# Minibinder edits against a NifU N-terminal domain protein

The target was a NIF system FeS cluster assembly NifU N-terminal domain-containing protein from Pseudomonadota.

Target sequence: MDYESEVKQRFLSPNRVKSFEEGIAGVVSGESSDRTLNVWVRFQVQVINGLIRTIRFNVYGCPYTVAAVDWAAEWLEGRETGALLDLGMIDRRKELGVPVDRLGKLLLIEDAAAACQKKLERLTTQDGN

Starting binder: MDFEKMTADELIDLIMEYLKDAPEAGEIRAELEEYARTDPDGLEFLTYLAAGLVIYGPPVSLEERVQYFKNFMAEN

Co-folded model of the target and the binder:
């Protein structure tokens, strides 16, 4: 097994893999999965004043997938919520050294982030009256 | 938990906690023990597999946990 150094570091030393404590305000959750690709991804995002203040994740997948989720969480933190739709994981592949045959797994990461944004939109729509 | 400081036996025991109810459990344990004994990268492989299951959580179903193990073995 010969993973690139960044993949190894993110896999063995994650920073954002915990769930939020119950009752914390401003948290939405979004997830995606594919049984054929053997991947499950969930983001939990705390949003304050339109910004992603804190993000946590849970993931099932290979070390490349896990490292990509960790990178995505790091990239999203501190950005406006619109970034949940702008991950561009396919373009990020080369930065992480993810093999081409794993690209479908990267799209599931985008789907999980998009699910968070859909929940945020529903909250604002329900309050729009 | 410092997975890189654990012995092969400790890592295998940890992995088997997620697979103990599988009909294949005995075969899987034997395969892990053989891999640890014969492959120069065996300890590192066990480290990644055990860390994956513990840090990120195993798949909910037993069938998915067995498949996760098989996919991990095939990728290495």

All structures and binding outcomes here are model predictions, not measurements.

## Asn71 to Asp

Predicted affinity rose when binder Asn71, in helix 4, became Asp. Asn had only grazed target Asn38, whereas Asp lay against target Tyr60 and hydrogen-bonded to it. A carboxylate is a good acceptor for a tyrosine hydroxyl, which probably explains the gain. This variant became the parent sequence, the baseline for further edits.

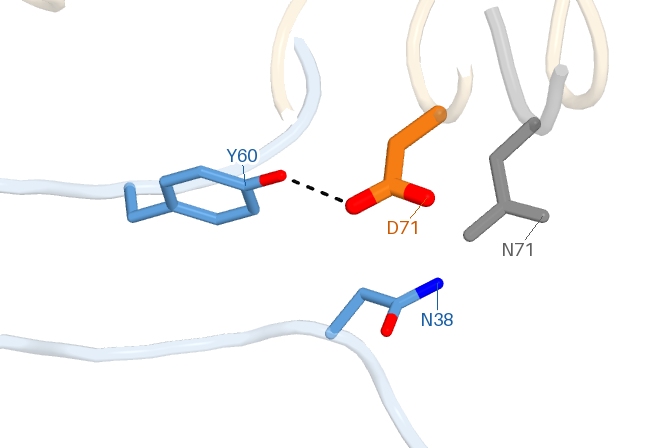
Binder Asn71 (gray) to Asp (orange), with target Asn38 and Tyr60 in blue. In every panel, a dashed line is a polar contact in that particular model; the text goes by what most predictions agree on, which may be fewer bonds.

## Tyr56 to Arg

With Arg replacing Tyr56 in binder helix 3, the modelled interface deteriorated sharply. Tyr had hydrogen-bonded to the backbone of target Phe11 and nestled among Phe11, Pro14, Val17, Val59 and Val66. The Arg variant could not be placed reliably, plausibly because a charged side chain suits this hydrophobic pocket poorly. Tyr56 stayed.

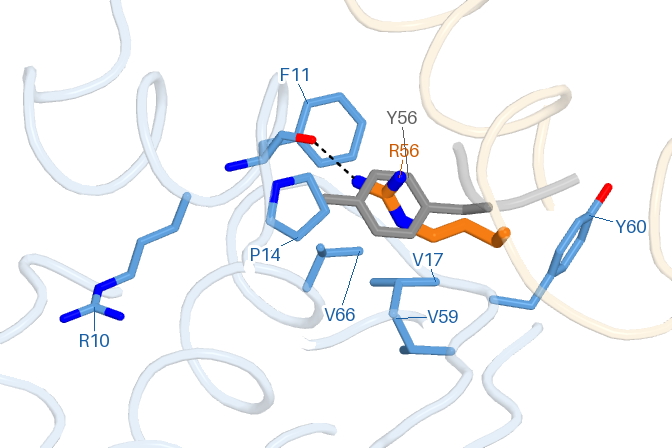
Binder Tyr56 to Arg, with target Phe11, Pro14, Val17, Val59 and Val66.

## Phe3 to Leu

Changing Phe3 to Leu, in the binder's N-terminal loop, weakened predicted binding. Phe had brushed target Leu12, while Leu made no lasting contact. So marginal a contact hardly explains the decline. The edit was dropped.

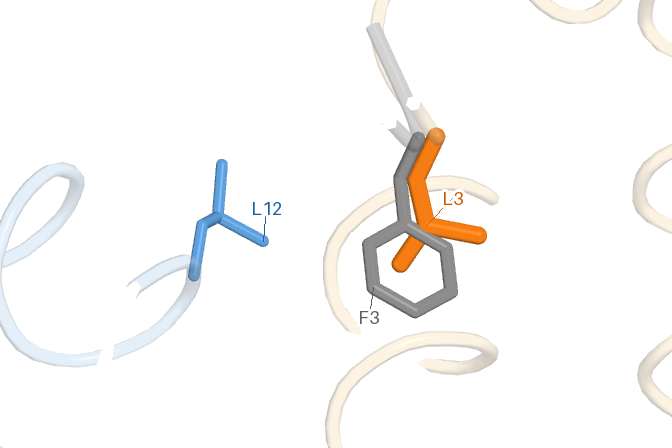
Binder Phe3 to Leu, beside target Leu12.

## Val60 to Phe

Phe in place of binder Val60 made predicted binding much stronger. From the loop between helices 3 and 4, Val had made no consistent contact, but Phe reached target Trp40, Val59 and Tyr60. The larger ring probably covered exposed nonpolar surface on these strands. Binder Pro59 also gained contact with Trp40, and binder Tyr68 a hydrogen bond to the target Gly61 backbone. Phe60 joined Asp71 in the parent sequence.

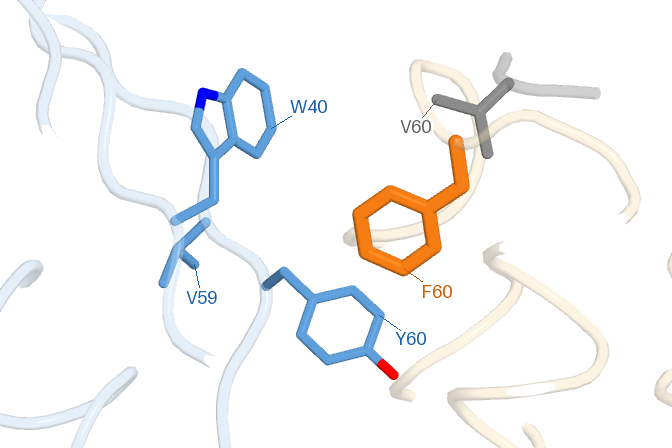
Binder Val60 to Phe, with target Trp40, Val59 and Tyr60.

## Phe72 to Leu

The variant with Leu for Phe72, in binder helix 4, was far less likely to bind, by the model. Phe had rested on target Pro63, whereas Leu only skimmed Gly61. Binder Gln67 and Tyr68 lost hydrogen bonds to target Tyr60 and Gly61 respectively, and binder Pro59 left Trp40. The damage may have come from this wider loosening. Phe72 was retained.

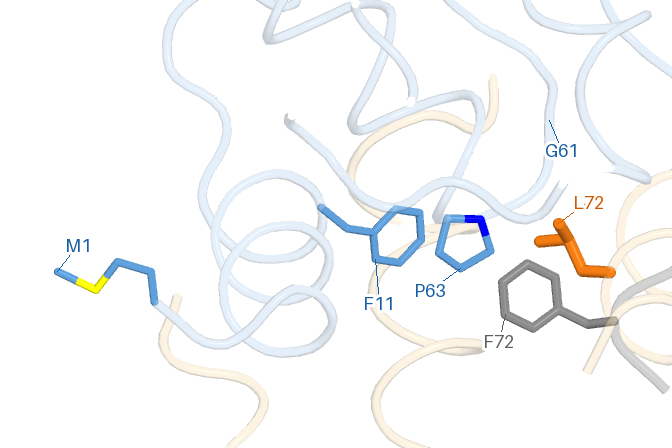
Binder Phe72 to Leu, with target Gly61 and Pro63.

## Tyr35 to Lys

Swapping Tyr35 for Lys in binder helix 2 left predicted affinity about level. Neither residue held a contact with the target, so the added charge presumably had little to act on. The parent sequence was unchanged.

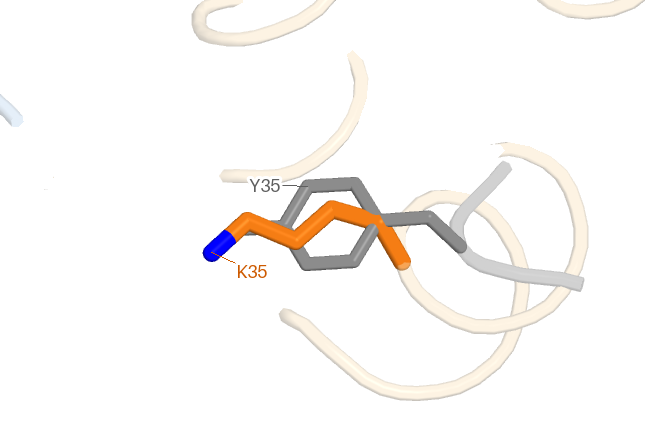
Binder Tyr35 to Lys, with no target residue close enough to draw.

## Pro59 to Ile

The modelled interface improved when binder loop residue Pro59 became Ile. Both touched target Trp40 and Asn58, so the differences lay elsewhere. Binder Ala51 gained contact with target Phe11, Asp71 met target Asn38, and Glu75 formed a salt bridge with target Arg102, although binder Phe60 left Trp40. Removing proline's backbone constraint may have let the binder settle better. Ile59 was carried forward.

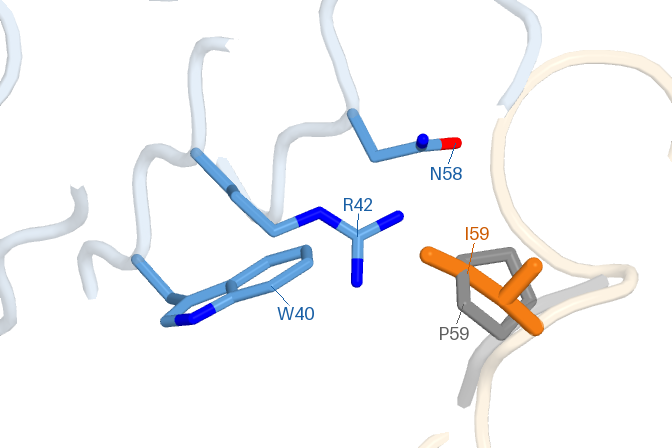
Binder Pro59 to Ile, with target Trp40, Arg42 and Asn58.

## Phe72 to Ser

Ser in place of binder Phe72 made little difference to predicted binding. The contact with target Pro63 vanished, as did binder interactions with target Leu12, Gly61 and Arg102. The ring therefore seemed dispensable here. The contacts do not settle why Ser fared better than Leu, which had been tried in a parent sequence still carrying Pro59. Ser was not adopted.

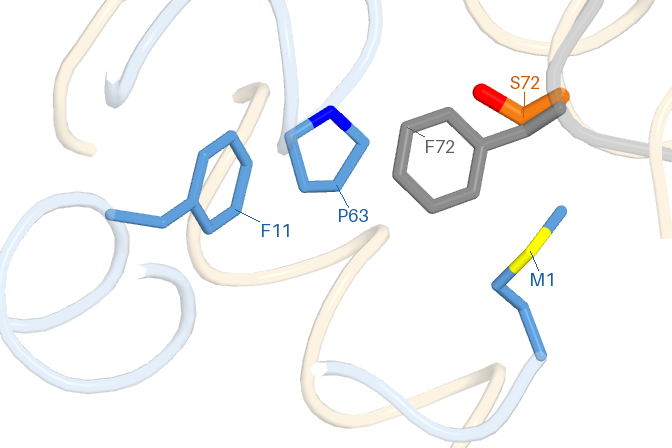
Binder Phe72 to Ser, with target Phe11 and Pro63.

## Tyr68 to His

Predicted affinity fell with His replacing Tyr68 in binder helix 4. His preserved the side-chain contact and backbone hydrogen bond with target Tyr60, but lost the bond to the Gly61 backbone. Binder Gln67 and Asp71 also lost contacts with target Tyr60 and Asn38 respectively, while new ones appeared at target Trp40 and Met1. The more polar ring may have suited the surface of Tyr60 less well. Tyr68 remained.

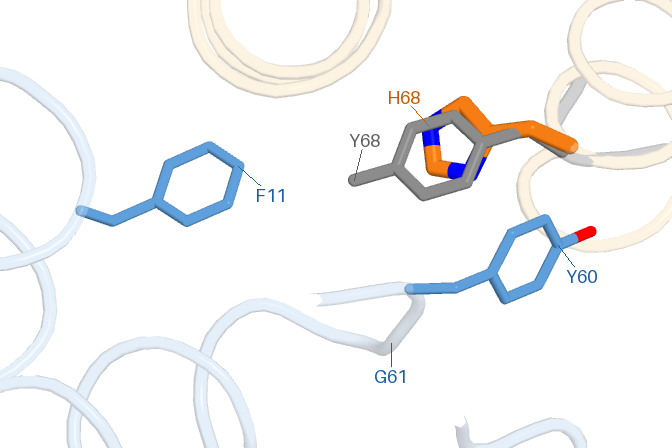
Binder Tyr68 to His, with target Tyr60 and Gly61.

## Ile55 to Glu

Putting Glu in place of Ile55, in binder helix 3, weakened predicted binding severely. Ile had lain against target Leu12, Pro14 and Val17, and the model found no dependable arrangement with Glu. Burying a negative charge beside nonpolar side chains and backbone carbonyls was probably costly. The edit was discarded.

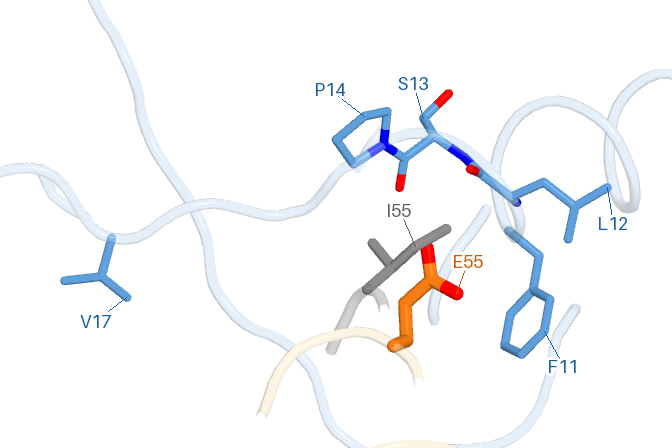
Binder Ile55 to Glu, with target Leu12, Pro14 and Val17.

## Tyr48 to Phe

The variant with Phe for Tyr48, in binder helix 3, was about as likely to bind as the parent sequence, by the model. Phe maintained the contacts with target Lys8, Phe11 and Pro63 and added Met1 and Tyr3. The hydroxyl apparently contributed little. Tyr48 was kept.

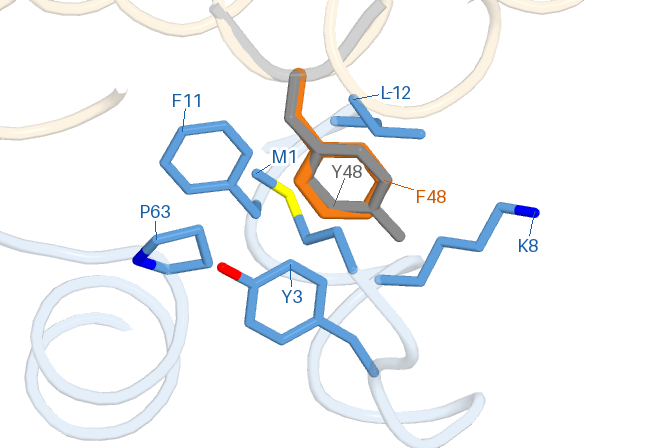
Binder Tyr48 to Phe, with target Met1, Tyr3, Lys8, Phe11 and Pro63.

## Ala51 to Ile

Enlarging Ala51 to Ile in binder helix 3 caused a steep fall in predicted affinity. Ala had sat against target Phe11, and Ile touched Leu12 as well. However, binder Thr47 and Ile55 lost Leu12, and binder Glu4 lost target Lys8, although binder Phe60 regained Trp40. The branched side chain probably wedged the helices apart. Ala51 stayed.

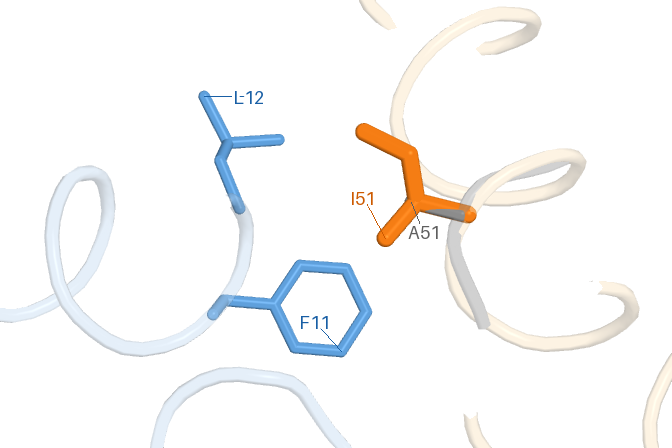
Binder Ala51 to Ile, with target Phe11 and Leu12.

## Ile55 to Asn

Predicted binding held roughly steady when binder Ile55 became Asn. Asn still touched target Pro14, but traded the nonpolar contacts with Leu12 and Val17 for hydrogen bonds to the Phe11 and Leu12 backbone. Binder Ala51 also reached Leu12, while the salt bridge to target Arg102 lapsed. Unlike Glu, a neutral amide can donate to carbonyls, which probably offset the losses. The parent sequence kept Ile.

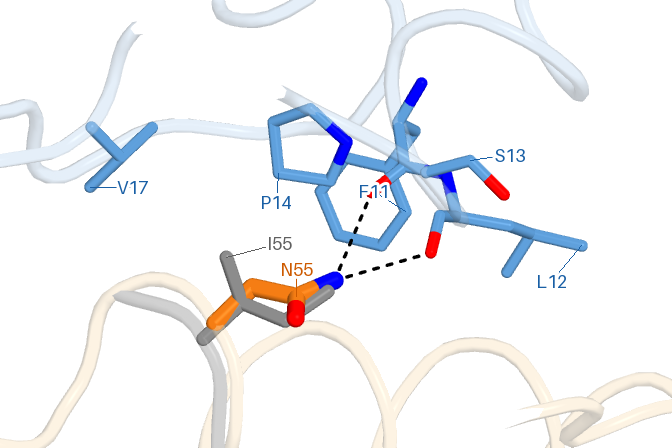
Binder Ile55 to Asn, with target Phe11, Leu12, Pro14 and Val17.

## Tyr48 to Leu

With Leu for binder Tyr48, the modelled interface neither improved nor deteriorated appreciably. Leu stayed on target Phe11 and exchanged Lys8 and Pro63 for Met1, Tyr3 and Leu12, while several outlying contacts shifted. Together with Phe, it suggested that hydrophobic bulk was sufficient here. The edit was not carried forward.

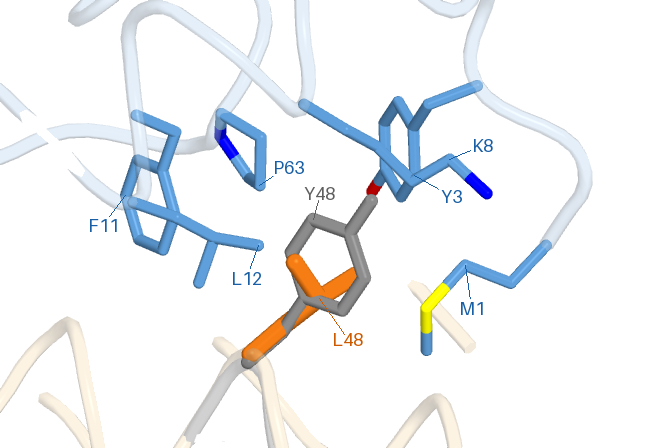
Binder Tyr48 to Leu, with target Met1, Tyr3, Lys8, Phe11, Leu12 and Pro63.

## Tyr68 to Ile

Replacing binder Tyr68 with Ile had little effect on predicted affinity. Ile leaned on target Tyr60 but gave up the hydrogen bonds to Tyr60 and Gly61, and neighboring contacts changed much as they had with His. Losing the Gly61 bond thus could not alone explain the His result, and nonpolar contact with Tyr60 may have mattered more. Tyr68 was retained.

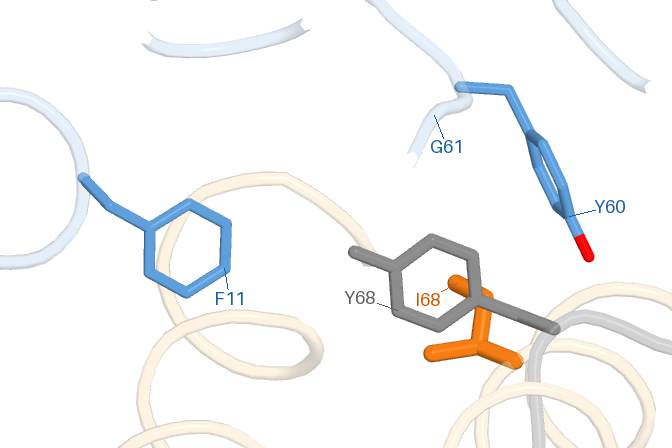
Binder Tyr68 to Ile, with target Tyr60 and Gly61.

## Phe72 to Arg

Arg in place of binder Phe72 left the design about equally likely to bind, by the model. It lay against target Cys62 instead of Pro63, and binder contacts with target Lys8, Leu12 and Gly61 dropped away. Like Ser, it suggested that this parent sequence did not depend on the ring. Phe72 stayed.

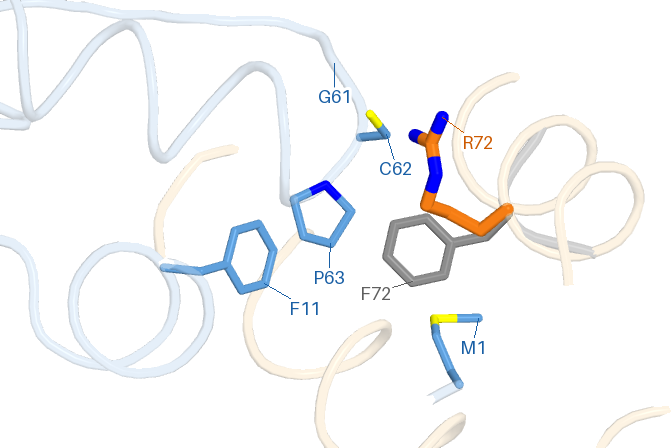
Binder Phe72 to Arg, with target Cys62 and Pro63.

## Glu75 to Asp

Shortening Glu75 to Asp in binder helix 4 left predicted binding essentially unchanged. Glu had formed salt bridges with target Arg102 and Lys105, whereas Asp merely grazed Cys62. Those bridges probably added little, as is common for charge pairs exposed to water. Asp was not adopted.

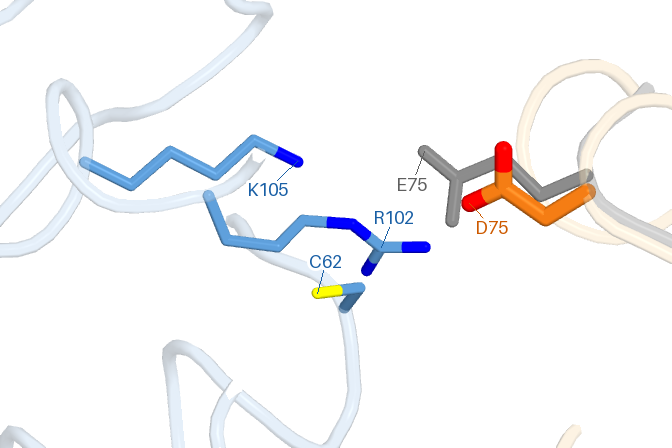
Binder Glu75 to Asp, with target Cys62, Arg102 and Lys105.

## Final design

The best design combined Asn71 to Asp, Val60 to Phe and Pro59 to Ile. Its predicted binding was much stronger than the starting binder's, and its interface was modelled with confidence.

Final sequence: MDFEKMTADELIDLIMEYLKDAPEAGEIRAELEEYARTDPDGLEFLTYLAAGLVIYGPIFSLEERVQYFKDFMAEN

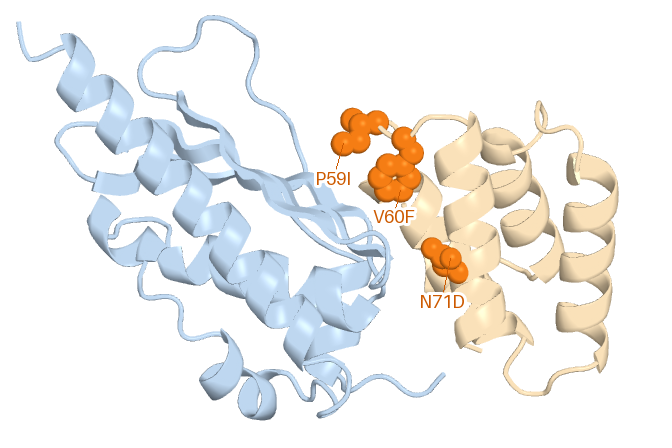
The final complex, with the target pale blue, the binder pale orange and side chains that differ from the start as orange spheres.

## What the target wants from a binder

The predictions favored close nonpolar contact in two regions. Around target Phe11, Leu12, Pro14 and Val17, they favored binder Tyr56, filling the pocket and bonding to the backbone, and a small Ala at binder position 51. Binder position 55 accepted Ile or a neutral hydrogen-bond donor, Asn, and position 48 accepted Tyr, Phe or Leu.

Along the target strands bearing Trp40, Val59 and Tyr60, the model favored an aromatic Phe at binder position 60, Ile over Pro at 59, Tyr or Ile at 68, and Asp at 71 to hydrogen-bond with target Tyr60. The salt bridges from binder Glu75 appeared optional, and binder position 72 tolerated Ser or Arg once Ile59 was present.

The predictions argued most strongly against charges in the hydrophobic patch (Glu55 or Arg56 on the binder), extra bulk at binder position 51 and, at least alongside Pro59, Leu at 72. Binder His68 and Leu3 were also disfavored.